The target was large ribosomal subunit protein eL30.

Target sequence: MPKAKVRIEDELKILVNTGKVILGAKRTLHMLKLGKLKMVIVAKNCPSPYYEDIIETCEIANVPYIIYSGSGKALGFACKRPHVISALGIIDFGSSRLDTFIERKQEKGAE

Starting nanobody, numbered sequentially along its chain: EVQLLESGGGLVQAGDSLRLSCAASGRTGSIYAMGWFRQAPGKEREFVAAIYRGVDYTYYADSVKGRFTISRDNAKNTVYLQMNSLKPEDTAIYYCAAAVAVDIFGMSEESDYDYWGQGTQVTVSS

Structure prediction before any mutation:
């Protein structure tokens, strides 16, 4: 259990190599609405209306999410892709430590 | 524009408890992370605790682990710092901070935060 800082970029590289992800804002929103995602990562500059729709859907469905301070270009680079990725959805965390941040919200008074 | 207002500071005795509140106003929907820092007289401002909106994760400075608890009420856009077993060395001005996005969990640097409150004084006498 790490006490140290956890860099999201580093975990993304592990995630892409060892896990299963859906890439792209449109595809992420679609899979999110189907209840197929365990977590979502959204770039801060994800375009409207996908940015707002993804976050709102995560909140309603109690799906954990990260608003990544890097751009969609930086997110694409972290995922070793040649194009912009404004959001991604996680199906399988693989060997990444991102699963340590998805503790259930039940104990935080899910009303 | 986000504005942060701390409250709940005061003068207490060693061993007492105190709860600080930080109310966010303005474009609060943009806030992803919130944290507490403190500055003792003659010292640099130091990290205390952080909490994140989209995940269930909290992070604490070693000096306050087990004594302080950060929590949030998303409906009120408010973050709390419950401070138990207070010591004279906890005497400081406590500042609330907020960030719109993150690239690291365990955000303990002032540069990680976009918005800052004015601070509330906590004084712990022996």
């Amino acid at each position: 259990m790490p006490k140290a800082k956890v860099r999201i970029e580093d975990e993304l590289k592990i995630l892409v190599n060892t896990g299963k992800v859906i890439l792209g804002a449109k595809r992420t929103l679609h899979m999110l609405k189907l209840g197929k995602l365990k977590m979502v990562i959204v770039a801060k500059n994800c375009p409207s209306p996908y940015y707002e729709d993804i976050i709102e859907t995560c909140e309603i469905a109690n799906v954990p999410y990260i608003i990544y301070s890097g751009s969609g270009k930086a997110l694409g680079f972290a995922c070793k892709r040649p194009h912009v990725i404004s959001a991604l959805g996680i199906i399988d965390f693989g060997s990444s430590r991102l699963d340590t941040f998805i503790e259930r919200k039940q104990e935080k008074g899910a009303e | 524009e986000v504005q942060l207002l701390e409250s709940g500071g005061g003068l207490v005795q060693a061993g007492d408890s105190l709860r600080l509140s930080c109310a966010a106003s303005g474009r609060t929907g943009s806030i992803y992370a919130m944290g507490w820092f403190r500055q003792a007289p003659g010292k640099e401002r130091e990290f205390v605790a952080a909490i994140y909106r989209g995940v269930d994760y909290t992070y604490y400075a070693d000096s306050v682990k087990g004594r302080f608890t950060i929590s949030r009420d998303n409906a009120k856009n408010t973050v709390y710092l419950q401070m138990n077993s207070l010591k004279p060395e906890d005497t400081a001005i406590y500042y609330c901070a907020a960030a719109v996005a993150v690239d690291i969990f365990g955000m303990s640097e002032e540069s990680d935060y976009d918005y800052w409150g004015q601070g509330t004084q906590v004084t712990v006498s022996s």

All structures and binding effects described here came from computation rather than experiment.

## Round 1: positions 54, 101 and 102

The first round changed nanobody Gly54 to Arg, Ala101 to Asp and Val102 to Glu. Gly54 had shared a backbone hydrogen bond with target Tyr65, and Ala101 had rested against target Lys44, Ile67 and Ser69. Val102 had touched target Ile8 and paired its backbone with Ile67 and Ser69.

The variant was predicted to bind far worse than the start and gave no reliable pose. Putting charges beside closely paired backbones may have been costly, but no single mutation could be blamed.

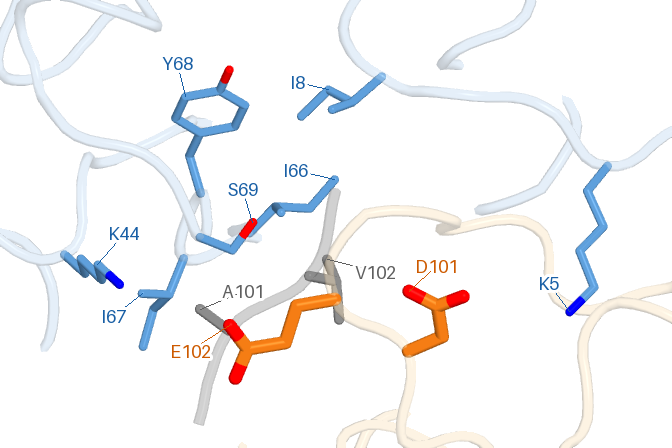
Val102 to Glu and Ala101 to Asp near target Ile8, Lys44 and Ile67, with old side chains gray, new ones orange and target residues blue. Here and below, any dashes link polar atoms that lie close in one sampled model; the text follows the consensus of the predictions, so the two can differ.

## Round 2: positions 54, 103 and 109

Next came Gly54 to Thr, Asp103 to Ser and Glu109 to Ser. Gly54 had bonded to target Tyr65, the Asp103 backbone to target Ile8 and Ser69, and Glu109 had formed a salt bridge with target Lys5.

Predicted binding was again far worse, with no trustworthy complex. Both rounds had replaced Gly54, hinting at little room there without proving it.

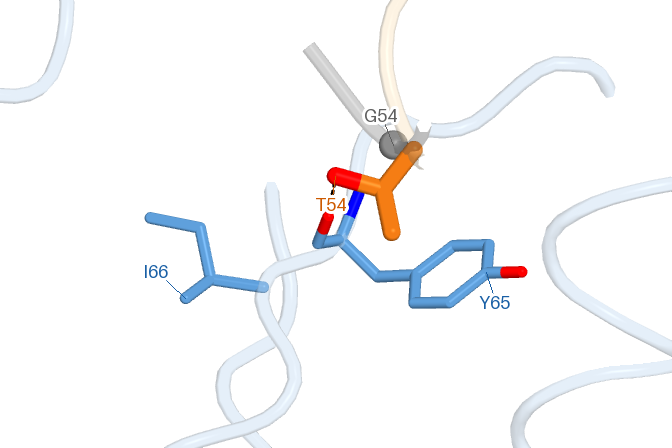
Gly54 to Thr beside target Tyr65 and Ile66.

## Round 3: position 56

In CDR2, Asp56 to Trp replaced a residue that only grazed target Phe101, Glu103 and Arg104.

This design was predicted to bind better and became the current lead. Trp56 lay against target Glu103, Arg104 and Lys105, and nanobody Val55, Tyr57 and Thr58 gained contacts with Glu103, while two backbone bonds from CDR3 to target Ser69 disappeared. Removing a negative charge near Glu103 may have let the loop approach, with the indole adding contact surface.

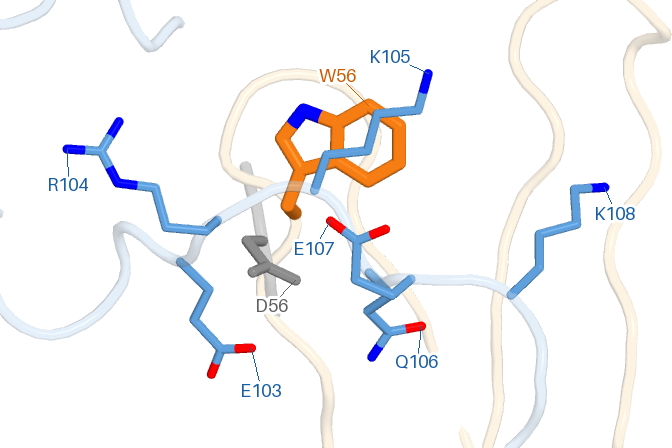
Asp56 to Trp with target Glu103, Arg104 and Lys105.

## Round 4: position 102

Val102 to Phe altered the CDR3 residue whose backbone paired with target Ile67 and Ser69.

The mutant was predicted to bind far worse than the current lead and could not be placed reliably. Valine favors strand geometry, and the larger ring probably crowded the pairing.

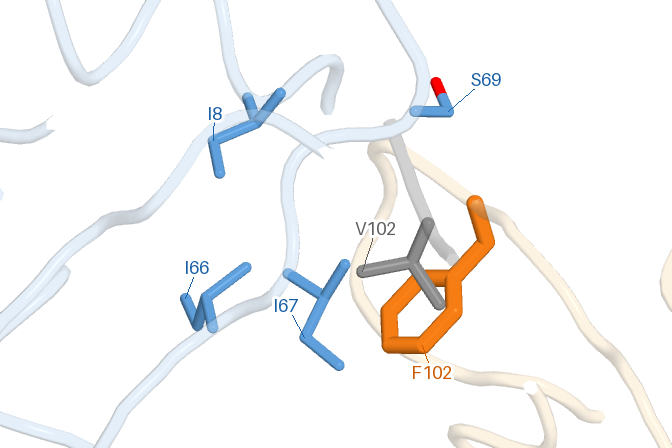
Val102 to Phe among target Ile8, Ile66, Ile67 and Ser69.

## Round 5: position 105

Phe105 to Gly changed a residue that nestled against target Ile8, Ile66 and Phe101 and shared a backbone bond with Val6.

Modelled binding became far worse, and no dependable pose emerged. Glycine likely left this hydrophobic patch uncovered and loosened the loop.

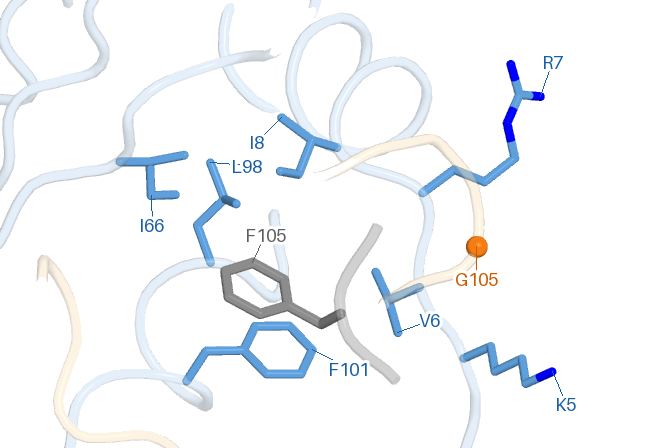
Phe105 to Gly, overlaid on the earlier pose, near target Ile8, Ile66 and Phe101.

## Round 6: positions 55, 58 and 104

This round combined Val55 to Thr, Thr58 to Glu and Ile104 to Leu. Val55 and Thr58 had hydrogen-bonded to target Glu103, while Ile104 had leaned on target Lys5 and Arg7.

The combination was predicted to bind far worse, its placement uncertain. Repulsion between the new Glu58 and target Glu103 was one possible cause, though it was never tested alone.

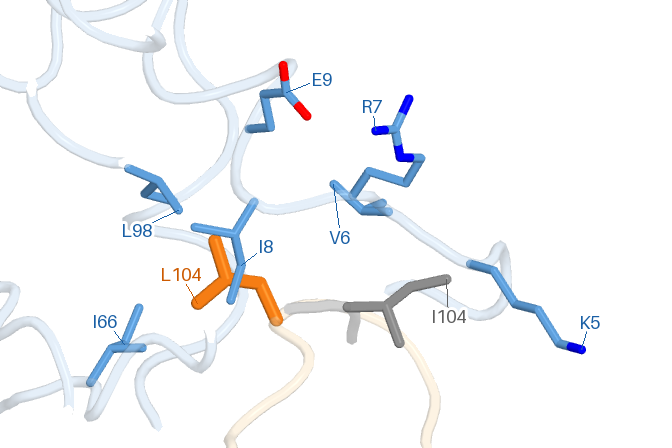
Ile104 to Leu, overlaid on the earlier pose, beside target Lys5 and Arg7.

## Round 7: positions 54, 55 and 58

Gly54 to Leu, Val55 to Tyr and Thr58 to Gly all fell in CDR2. The original backbone had bonded to target Tyr65 at the first position and to target Glu103 at the other two.

The prediction was for far worse binding, without a credible complex. Moving a glycine and adding bulk could have reshaped the loop that presented those bonds.

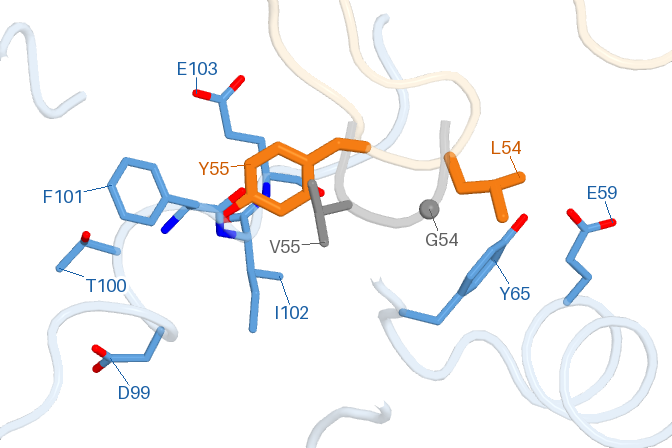
Val55 to Tyr and Gly54 to Leu, overlaid on the earlier pose, near target Tyr65, Phe101 and Glu103.

## Round 8: position 105

Phe105 to Asp put a carboxylate where the ring had met target Ile8, Ile66 and Phe101.

Like the glycine variant, it was predicted to bind far worse and lacked a reliable pose. A short, charged side chain was probably a poor match for these nonpolar neighbors.

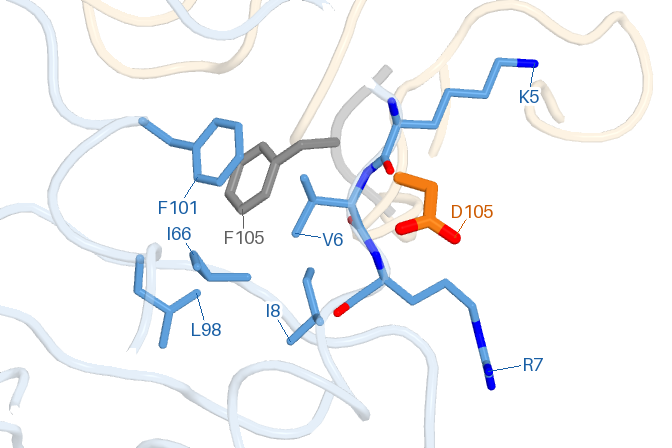
Phe105 to Asp, overlaid on the earlier pose, among target Ile8, Ile66 and Phe101.

## Round 9: positions 55, 57 and 59

Val55 to Gln was joined by Tyr57 to His and Tyr59 to Met. Val55 had bonded to target Glu103, Tyr57 had contacted target Pro2, Phe101 and Glu103, and Tyr59 had engaged target Lys3.

Together they were predicted to make binding far worse, leaving no convincing pose. Losing the tyrosines' packing and hydrogen bonds may have contributed.

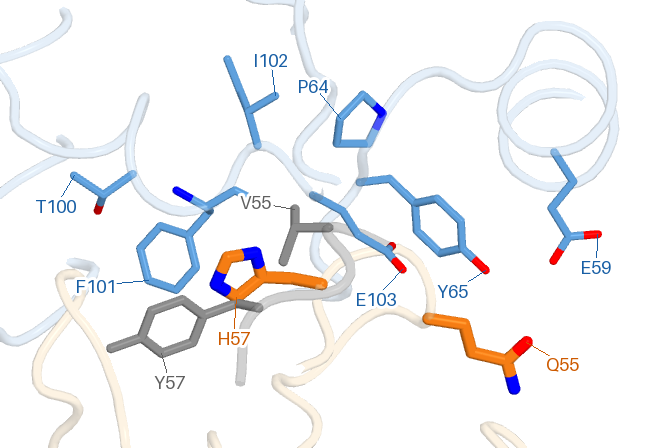
Tyr57 to His and Val55 to Gln near target Pro64, Phe101 and Glu103.

## Round 10: positions 56, 102 and 104

The mutations were Trp56 to Ile, Val102 to Glu and Ile104 to Leu. On the target, Trp56 had covered Glu103 through Lys105, Val102 had paired with Ile67 and Ser69, and Ile104 had touched Lys5 and Arg7.

This variant was expected to bind far worse, and its contacts could not be established. Given Round 4, the change at 102 was a plausible suspect.

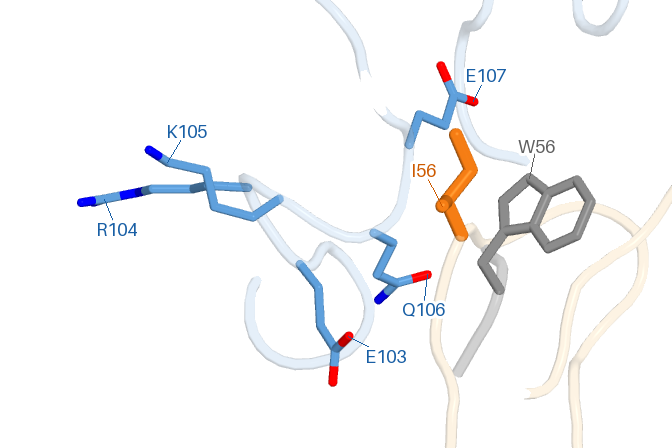
Trp56 to Ile beside target Glu103, Arg104 and Lys105.

## Round 11: position 101

Ala101 to Met lengthened a side chain tucked against target Lys44, Ile67 and Ser69.

Computed binding was far worse, with no secure placement. Alanine's small size probably helped the adjoining backbone sit close to the target strand.

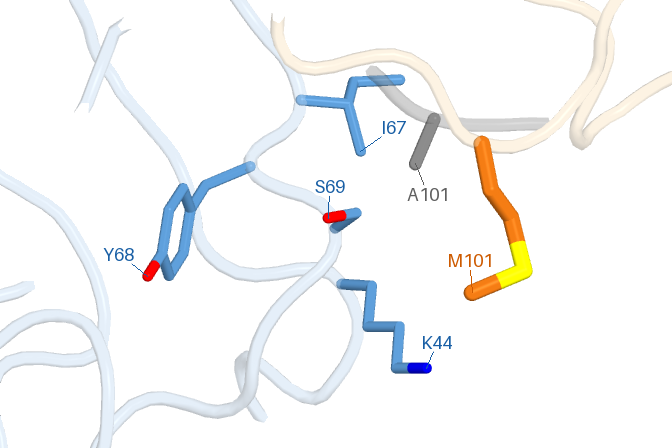
Ala101 to Met with target Lys44, Ile67 and Ser69.

## Round 12: position 106

Gly106 to Glu added a side chain where CDR3 had only brushed target Lys5.

Predicted to bind better, this design became the current lead, carrying Trp56 and Glu106. The glutamate packed along target Lys5 and hydrogen-bonded to the Val6 backbone. Nanobody Val55 gained contact with target Phe101, although some CDR2 contacts with target Glu103 and Lys3 were lost. The new bond, and a negative charge near lysine, likely helped.

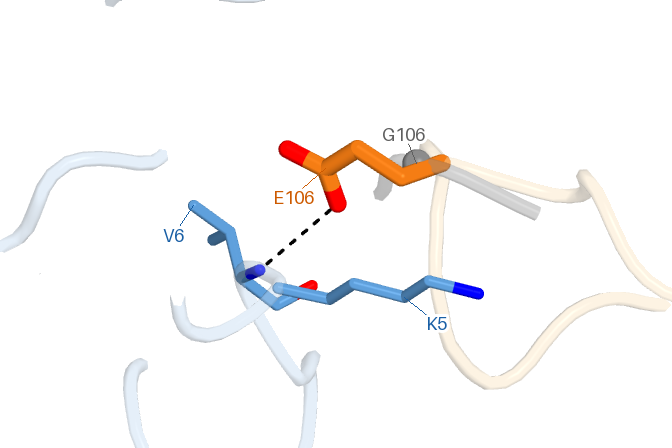
Gly106 to Glu beside target Lys5 and Val6.

## Round 13: position 101

Ala101 to Tyr introduced a ring at the site facing target Lys44, Ile67 and Ser69.

It was predicted to bind worse than the current lead. Tyrosine kept the same partners, and nanobody Val102 and Phe105 even gained contact with target Ile8, so the contacts did not explain the decline. As with methionine, bulk may have been unwelcome.

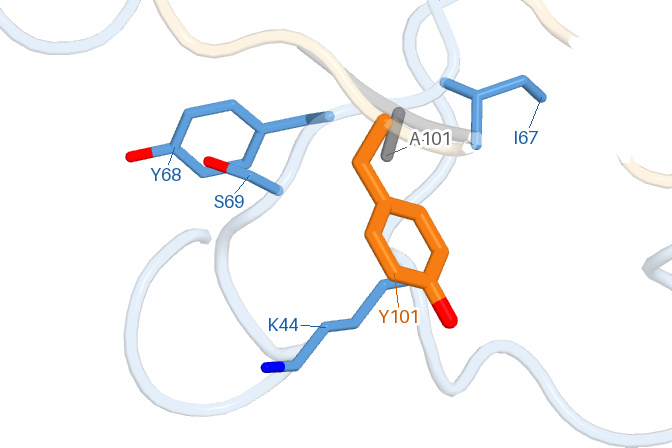
Ala101 to Tyr near target Lys44, Ile67 and Ser69.

## Round 14: position 100

Val100 to Phe enlarged a residue that scarcely reached target Lys44 and Ile67.

Predicted binding was essentially unchanged, and the current lead kept valine. The ring only skimmed target Ile67, suggesting a peripheral position.

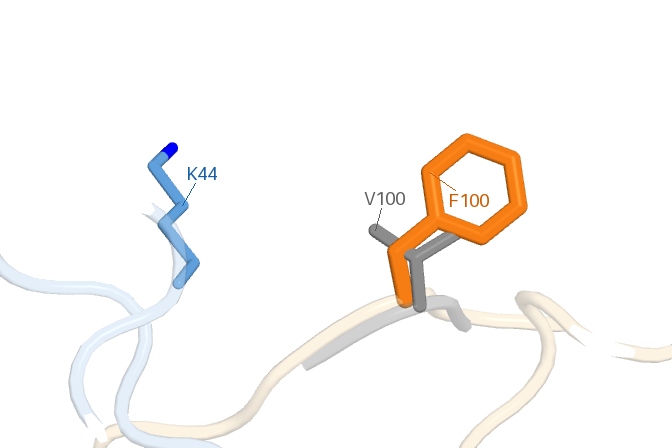
Val100 to Phe with target Lys44.

## Round 15: positions 56, 104 and 105

Trp56 to Met, Ile104 to Ser and Phe105 to Leu came together. In the current lead, Trp56 had touched target Arg104, Ile104 target Lys5 and Arg7, and Phe105 target Ile66 and Phe101.

The triple mutant was predicted to bind better and took over as the current lead. Ser104 kept contact with target Lys5 and hydrogen-bonded to the Val6 backbone, Leu105 still covered target Ile66 and Phe101, and Met56 merely grazed Phe101. Nanobody Val55 shifted from target Phe101 to Pro64, and Val102 regained a bond to target Ser69. Extra hydrogen bonding with hydrophobic cover preserved might explain the gain, but no mutation was isolated.

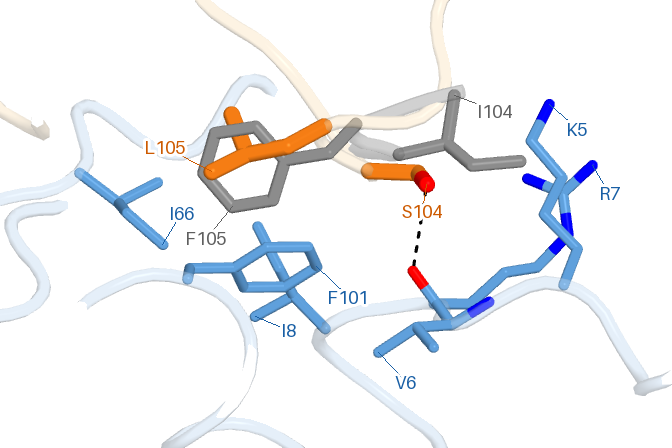
Ile104 to Ser and Phe105 to Leu near target Lys5, Val6, Ile66 and Phe101.

## Round 16: positions 55, 106 and 112

This round tried Val55 to Ile, Glu106 to Met and Asp112 to Trp. Val55 had rested on target Pro64, Glu106 had packed against and hydrogen-bonded to target Lys5 and Val6, and Asp112 had hardly reached Lys5.

The result was predicted to bind worse and was set aside. Ile55 and Met106 preserved the packing, while Trp112 and a salt bridge from nanobody Glu109 engaged target Lys5. However, position 106 lost its hydrogen bonds, and two negative charges near that lysine were gone, which may have outweighed the additions.

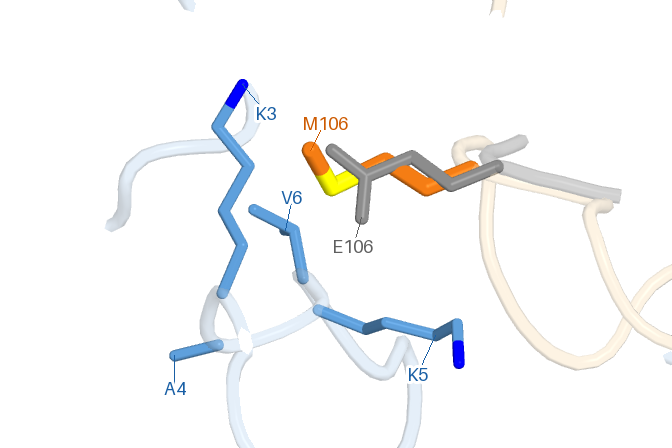
Glu106 to Met beside target Lys5 and Val6.

## The best design and what the predictions favored

The overall best design came from Round 15: EVQLLESGGGLVQAGDSLRLSCAASGRTGSIYAMGWFRQAPGKEREFVAAIYRGVMYTYYADSVKGRFTISRDNAKNTVYLQMNSLKPEDTAIYYCAAAVAVDSLEMSEESDYDYWGQGTQVTVSS

It carried Asp56 to Met, Ile104 to Ser, Phe105 to Leu and Gly106 to Glu. It was predicted to bind far better than the start, with a confidently modelled interface.

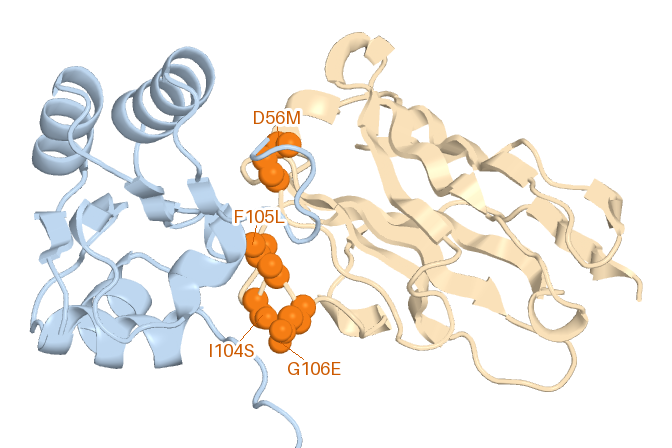
The final complex, with the target pale blue, the nanobody pale orange and side chains differing from the start as orange spheres.

The predictions favored a binder that paired its backbone with the target stretch from Tyr65 to Ser69, using Gly54 and Val102 with a small Ala101 alongside. Nanobody Tyr32 packed on that strand and Arg53 formed a salt bridge with target Glu59, though neither was varied.

They also favored a sizeable hydrophobic residue, Leu or Phe, at nanobody position 105 against target Ile66 and Phe101. Near target Lys5 and Val6, hydrogen-bonding side chains did well: Glu106 and, within a combined change, Ser104. At nanobody position 56, the better designs carried uncharged Trp or Met in place of Asp.

The changes to avoid were added bulk at nanobody positions 101 and 102, and Gly or Asp at 105. Replacing Gly54, Tyr57, Tyr59 or Glu106 also looked risky, although that evidence came only from combined mutations.